Recognition of a YbjN domain by a minibinder

The target was a YbjN domain-containing protein from a Caldilineaceae bacterium, possibly a single domain of it: MELAATYPFYAEFSLLRDLILHHASAELEPVTGVTMHYGLPDFRLTWHNIRVIGLHPSPKGVSLLLEFRKFMAHPELYDADAINQFEDACGTLITNKNGLFVLRNVDDVDGEYLETYIAVGMRLHLDYLRRTHPSLA

The starting binder had 86 residues: PPLPLDPSMSEAEVERYFRLYAEEAERQIRALKAAGALDEQILDDIIDSAAYEFYEFIFGYLSDEDADYYFDKFVVDHGFNFEDLL

Predicted starting complex, target first:
């Protein structure tokens, strides 16, 4: 199932999907589906069925799901330089207190900070998963 | 089915969705336990993922203030309480 071009935030979804795919490790498997509660097709990249990043079209905009809360609550679990890069990108992008990024207009974001947020966010969680689940690696 | 876009979702409806996300997480945890693959790190990862999916869902329908309130109430204050499954 594909997202309809009439979806109000189709351009925003396409921008985020293209950035995700451009930076995705070859180890990540794409999964597409329909959000159970919105009835809209979503997109996610997984590592052994564990979500590394999710992209959910929603009624308010396009939601991008990274493990933001874990990165901020337990930065010691991650590479210090990568955490610093992620935090810098968050500072320009995230206004929600729980770290949910929702894009409503492609013109609302700085492309370089958005690209860093996505690329570093995927790397952070994938590296953590490889380290903590070595039997799957 | 799709829910209305206005902020009319009652606390009882929000609680029902919290329980649905919790039930799916529990199913996943119990499957891992049965396979001998459950540990504290995997448990924490599943809980964090379920919490964030629940938050994203209610954020799509509620005001920012109400979504944050219910996230704090059900996820932060109440929690999933799955530690006994380890």
């Amino acid at each position: 199932m594909e997202l309809a071009a009439t979806y109000p935030f189709y351009a925003e979804f396409s921008l985020l999907r293209d950035l995700i795919l451009h930076h995705a490790s070859a180890e990540l498997e794409p999964v597409t589906g329909v959000t159970m509660h919105y009835g809209l097709p979503d997109f996610r990249l997984t590592w052994h069925n564990i979500r590394v990043i999710g992209l959910h079209p929603s009624p308010k905009g396009v939601s991008l799901l990274l493990e933001f809360r874990k990165f901020m609550a337990h930065p010691e679990l991650y590479d210090a330089d990568a955490i610093n890069q992620f935090e810098d990108a968050c500072g320009t992008l995230i206004t929600n207190k729980n770290g949910l990024f929702v894009l409503r207009n492609v013109d609302d974001v700085d492309g370089e900070y958005l690209e860093t947020y996505i690329a570093v966010g995927m790397r952070l969680h994938l590296d953590y998963l490889r380290r903590t689940h070595p039997s799957l690696a | 089915p799709p829910l209305p876009l206005d902020p009319s979702m009652s606390e009882a409806e929000v609680e029902r969705y919290f329980r649905l996300y919790a039930e799916e997480a529990e199913r996943q945890i119990r499957a891992l336990k049965a396979a001998g693959a459950l540990d504290e790190q995997i448990l924490d990862d599943i809980i964090d993922s379920a919490a964030y999916e629940f938050y994203e869902f209610i954020f799509g329908y509620l005001s920012d203030e109400d979504a944050d309130y219910y996230f704090d109430k059900f996820v932060v204050d109440h929690g999933f309480n799955f530690e006994d499954l380890l």

The site ran across target strands bearing Arg44, Arg51, His56 and Leu65, the loops around them, and a helical region with Tyr128 and Leu136. All structures and binding changes described here were predicted by computation, not observed.

1. The first candidate carried Y21F/E53K/Y55F/S63Y. Binder Tyr21 and Tyr55 had hydrogen-bonded to target His37 and Asn96, Glu53 had paired with target Arg51, and Ser63 had grazed target Lys60. The predicted binding outlook was strongly negative. No reliable pose emerged. A lysine facing arginine may have been repelled, although the lost hydroxyls could also have mattered.

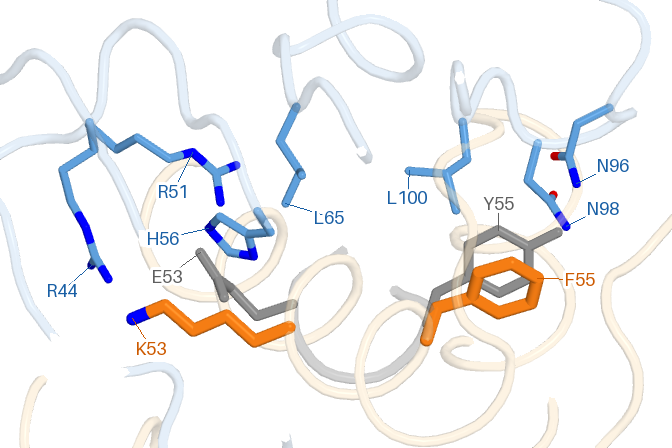
Y55F/E53K overlaid on the earlier pose, with old side chains gray, new ones orange and target residues, including Arg51 and Asn96, blue. Dashes in these pictures mark polar contacts in a single prediction; only those that persist from model to model count as bonds in the text.

2. E56M replaced a second-helix glutamate that had hydrogen-bonded to target Tyr38, His56 and Ser63 and lain against Leu65 and Leu100. It was flagged for a predicted affinity gain and became the baseline. In a shifted pose, methionine rested on target Gly54, His56, Ser63, Leu65 and Leu100. This partly greasy surface probably suited a flexible nonpolar chain better than a charge stripped of water.

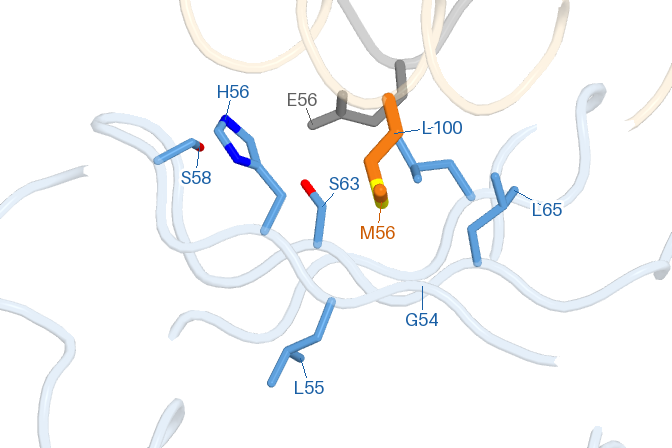
E56M among target His56, Ser63, Leu65 and Leu100.

3. L62G/F71L altered binder Leu62, whose backbone had bonded to target Lys60, and Phe71, which had brushed target Asn98. The modelled grip loosened. The backbone bond survived, but binder Ile42 and Asp45 lost contacts elsewhere. The smaller residues may have supported the binder's own fold less well.

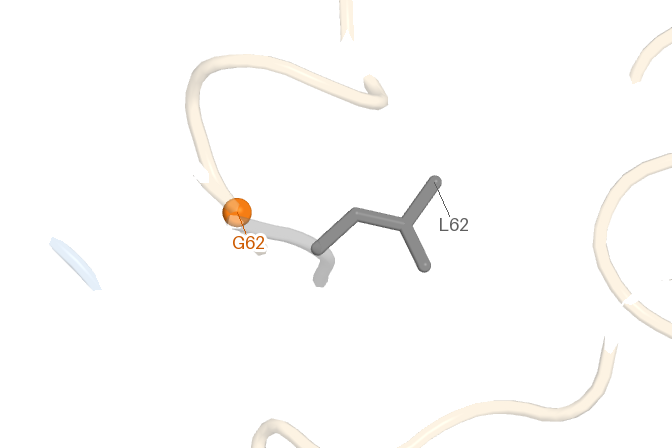
L62G, with no target residue near enough to draw.

4. L5S/I42L changed binder Leu5, which had touched target Lys60, and Ile42, which had met target His133 and Leu136. The pairing was predicted to be far more favorable and became the baseline. Leu42 kept both partners and Ser5 made no lasting contact, while binder Ser8 and Met9 reached target His37. A rearranged loop, a better-fitting leucine or both could have been responsible.

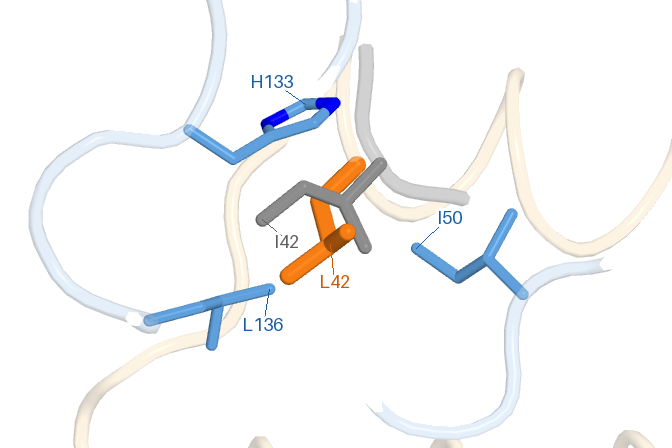
I42L beside target Ile50, His133 and Leu136.

5. In Y17V/S49N/F57I/F59N, binder Tyr17 and Phe57 had contacted target Thr35 and His37, Ser49 the backbone of target Arg51, and Phe59 target Lys60, Leu100 and Val102. Prediction placed the candidate about level with the baseline, which was retained. Val17 lost contact and Ile57 touched only target His56, while the asparagines added hydrogen bonds to Arg51 and Lys60, perhaps offsetting the lost packing.

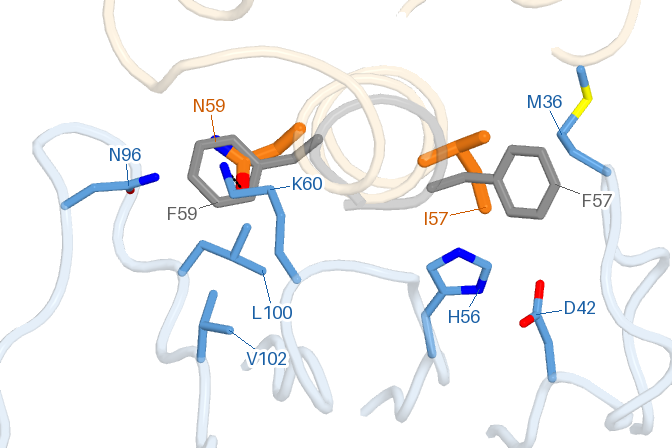
F57I/F59N near target His56, Lys60 and Leu100.

6. E13D/L42R/D45Y/F57A replaced binder Glu13 and Phe57, both near target His37, Leu42, on target His133 and Leu136, and Asp45, bonded to target Lys70, Tyr128 and His133. The mutations severely compromised predicted affinity. The pose moved, Arg42 barely reached the target, and Tyr45 packed broadly but had no salt bridge. Disruption of these neighboring anchors probably contributed.

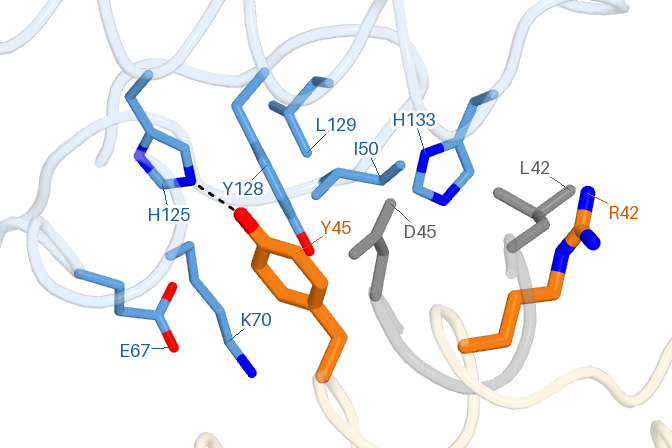
D45Y/L42R near target Lys70, Tyr128 and His133.

7. E13T changed a first-helix glutamate that had only skimmed target His37. The computed outlook was strongly negative. Threonine made no stable contact, and the binder's N-terminal loop lost contacts with target Pro8, His37 and Pro59. The local contacts did not explain so large a loss.

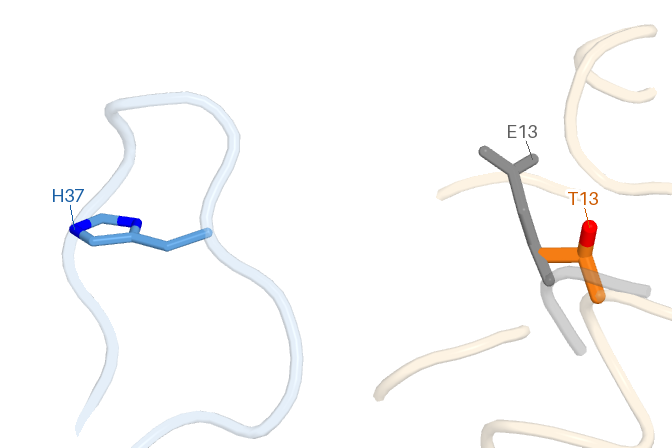
E13T beside target His37.

8. In L32F/D44K/S49A/F59I, binder Leu32 had grazed target Leu136, Asp44 had lacked a steady partner, Ser49 had bonded to target Arg51, and Phe59 had covered target Lys60, Leu100 and Val102. The candidate was flagged for a predicted gain and became the baseline. Phe32 settled on Leu136, Ala49 bonded to Arg51 through its backbone, Ile59 kept Leu100 and a backbone bond to Lys60, and Lys44 approached target Lys70. Binder Tyr52 also gained target Leu66. Better packing was a plausible cause, but no mutation could be singled out here.

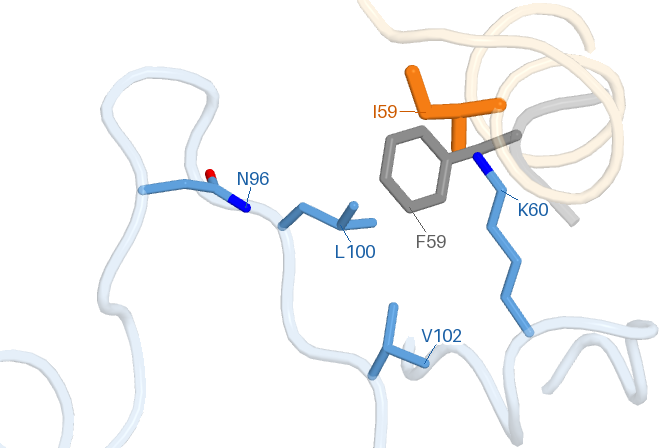
F59I near target Lys60, Leu100 and Val102.

9. L42T put a small polar residue where leucine had lain against target His133 and Leu136. The predicted grip loosened sharply. Threonine hydrogen-bonded to His133 but no longer reached Leu136, suggesting that a polar bond could not replace the nonpolar fit.

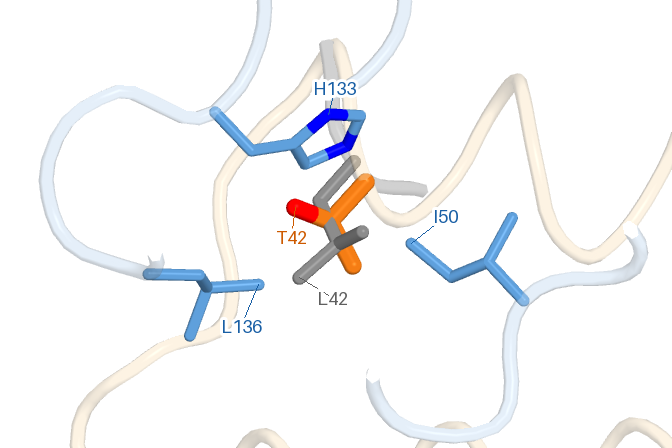
L42T beside target Ile50, His133 and Leu136.

10. K44S removed the binder's positive charge near target Lys70. The change was computed to be unfavorable. Serine found no steady partner, and binder Leu3 lost target Tyr7. Relieving repulsion should have helped, so the nearby contacts offered no explanation; serine's weaker preference for helices was one possibility.

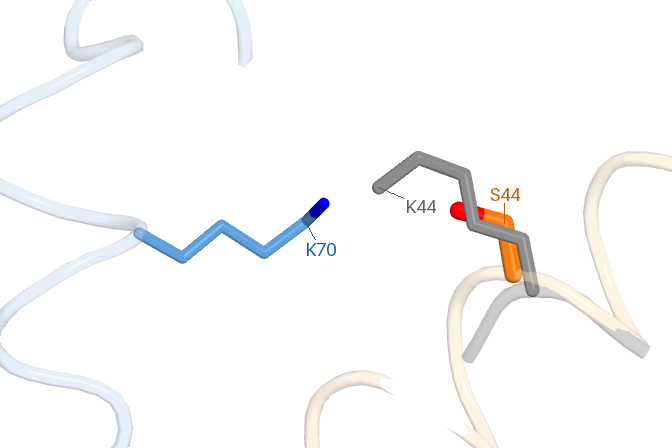
K44S beside target Lys70.

11. In L20G/E24S/L42F/Y61D, binder Leu20 had brushed target Val34, Glu24 had paired with target Arg44, Leu42 had met target His133 and Leu136, and Tyr61 had lain on target His37 and Pro59. Prediction placed it far below the baseline. The pose shifted, the salt bridge vanished, Phe42 kept only His133, and Asp61 moved to target Tyr38. The damage may have been cumulative.

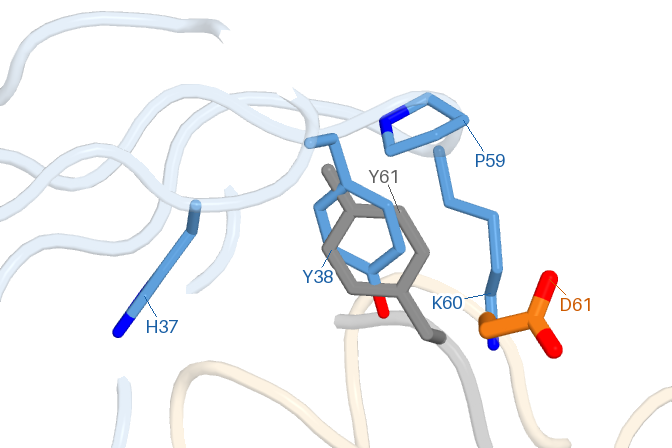
Y61D near target His37, Tyr38 and Pro59.

12. R16A/A49Q/E53Q/F57E changed the binder's unengaged Arg16, along with Ala49, bonded to target Arg51, Glu53, paired with target Arg44 and Arg51, and Phe57, on target His37 and His56. The mutations left predicted affinity about the same, and the baseline stood. Both glutamines bonded to Arg51, and Glu57 to His37. Gln53 also turned a like-charge approach to target Asp42 into a hydrogen bond, possibly compensating for the lost salt bridges, although Glu57 brought a new negative charge near that aspartate.

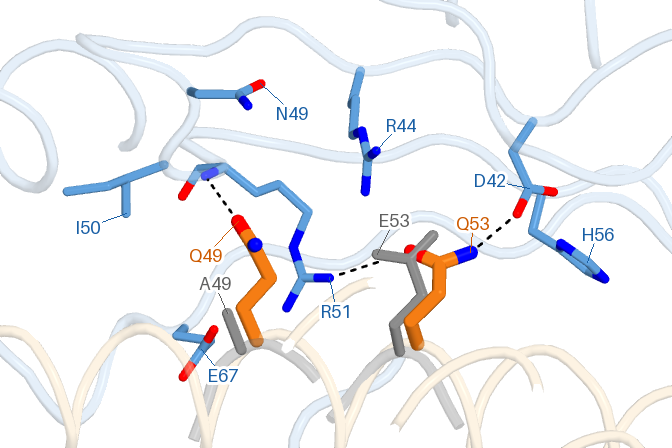
E53Q/A49Q near target Asp42, Arg44 and Arg51.

13. L42F, this time alone, enlarged the residue resting on target His133 and Leu136. The predicted outlook was strongly negative. The ring touched both and added target Ile50, but binder Phe32 lost Leu136 and binder Glu24 lost its salt bridge. The extra bulk apparently disturbed the surrounding fit.

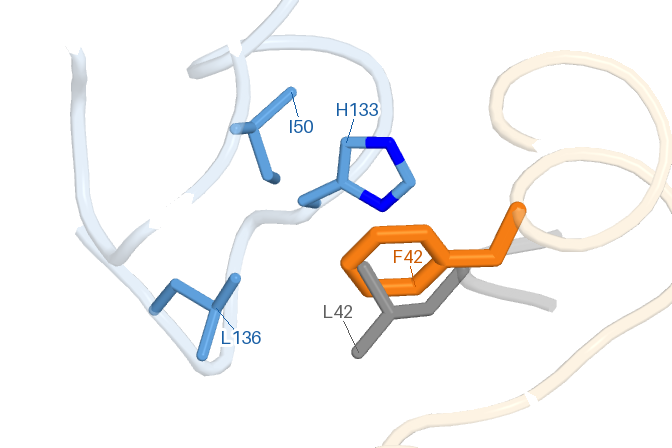
L42F beside target Ile50, His133 and Leu136.

14. In P4I/D48S/A49E/G60F, binder Pro4 had touched target Tyr38, Asp48 had paired with target Lys70, Ala49 had bonded to target Arg51, and Gly60 had skimmed target Ser58 to Lys60. The candidate was flagged for a large predicted loss. Glu49 paired with Arg51 and Phe60 met target Lys60 and Val102, but Ser48 lacked the Lys70 bridge and N-terminal contacts thinned. Those losses, or crowding at the former glycine, may have outweighed the gains.

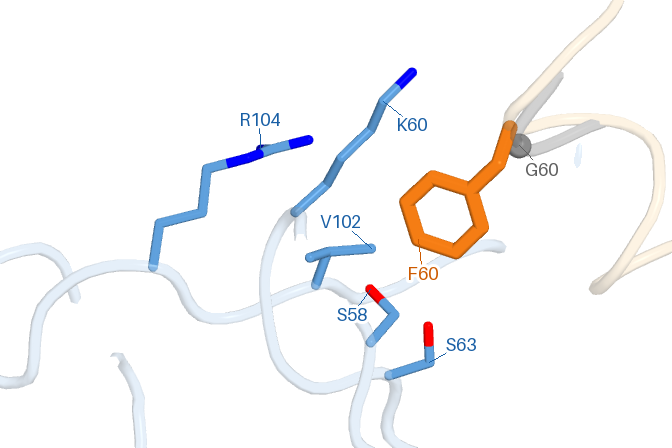
G60F near target Ser58, Lys60 and Val102, with the old binder overlaid on the new pose.

15. E53Q/F57I altered the glutamate bridging target Arg44 and Arg51 and the phenylalanine on target His37 and His56. The modelled grip neither tightened nor loosened appreciably, and the baseline was kept. Gln53 bonded to target Asp42 and Arg51, and Ile57 met target Thr35 and His56. Neither the charge nor the ring appeared essential.

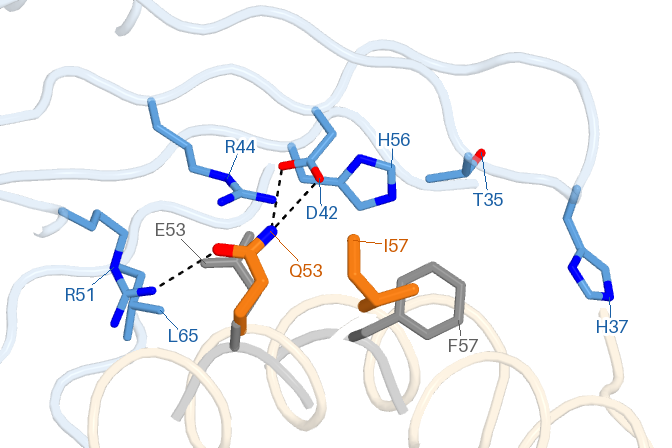
E53Q/F57I near target Thr35, Asp42, Arg51 and His56.

16. In L3Y/A49H/Y52M/Y61L, binder Leu3 had nestled among target Tyr7, Pro8, Tyr38 and Pro59, Ala49 had bonded to target Arg51, Tyr52 had spanned target Leu65 to Glu67, and Tyr61 had covered target His37 and Pro59. The combination was predicted to be highly unfavorable. His49 lay on Arg51 and Glu67, but Tyr3 disengaged, Met52 kept only Leu65, and Leu61 moved to Tyr38. Several weakened patches probably shared the blame.

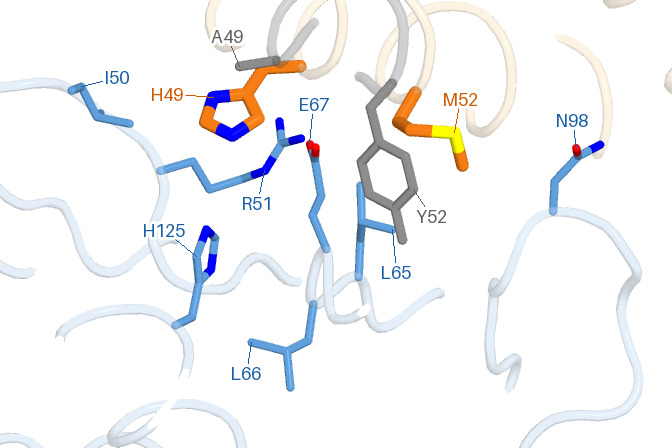
Y52M/A49H near target Arg51, Leu65, Leu66 and Glu67.

17. E24Q/A49P changed the binder's salt-bridge partner for target Arg44 and the alanine bonded to target Arg51. Prediction placed it far below the baseline. Both new residues hydrogen-bonded to those arginines, but binder Tyr52 lost target Leu66. Proline may have distorted the second helix, and the lost charge pair could have added to the cost.

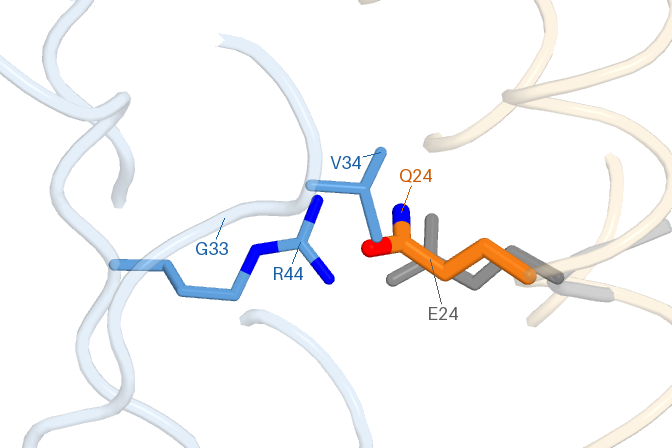
E24Q near target Val34 and Arg44.

18. Y17A/E24W/F32K/Y61F replaced binder Tyr17, by then without a steady partner, Glu24, paired with target Arg44, Phe32, on target Leu136, and Tyr61, on target His37 and Pro59. The mutations severely compromised predicted affinity. Phe61 kept its partners, whereas Trp24 traded the salt bridge for packing and Lys32 left Leu136 for target His48, making those two the likelier causes.

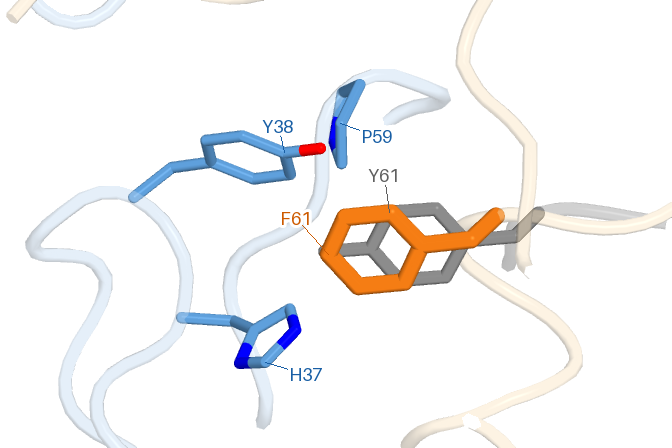
Y61F near target His37, Tyr38 and Pro59.

The best design was candidate 8, which had accumulated L5S/L32F/I42L/D44K/S49A/E56M/F59I. Its interface was confidently modelled, and it was predicted to bind far better than the start: PPLPSDPSMSEAEVERYFRLYAEEAERQIRAFKAAGALDEQLLKDIIDAAAYEFYMFIIGYLSDEDADYYFDKFVVDHGFNFEDLL

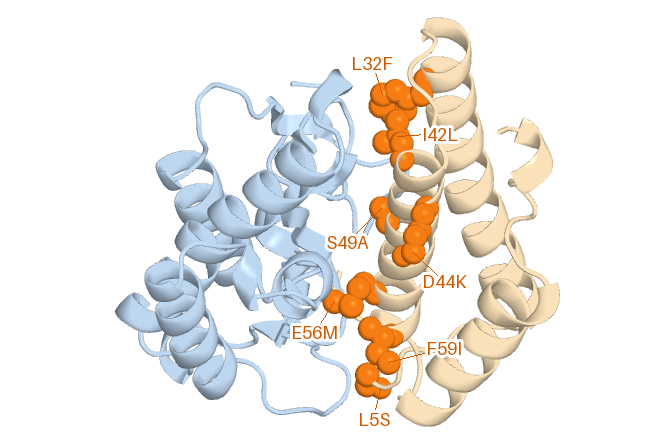
The final complex, with the target pale blue, the binder pale orange and side chains that differ from the start as orange spheres.

The predictions favored a second helix that laid Tyr52, Met56 and Ile59 across target Leu65 and Leu100, with methionine preferred to glutamate at binder position 56. Against target His133 and Leu136, they favored a medium-sized aliphatic side chain at position 42, where threonine and phenylalanine each fared far worse than leucine. Binder Leu3, Phe32 and Tyr61 extended the nonpolar contact, while acids at 24, 45 and 48 met target Arg44 and Lys70, though these were changed only in groups. Binder Glu13 and Lys44 were preferred to threonine and serine for unclear reasons.

Within combinations, the predictions tolerated amides at binder position 49, glutamine at 53, and isoleucine or glutamate at 57. They disfavored combinations that put lysine opposite target Arg51, removed the acids at 24, 45 or 48, or introduced proline at 49 or bulk at 60.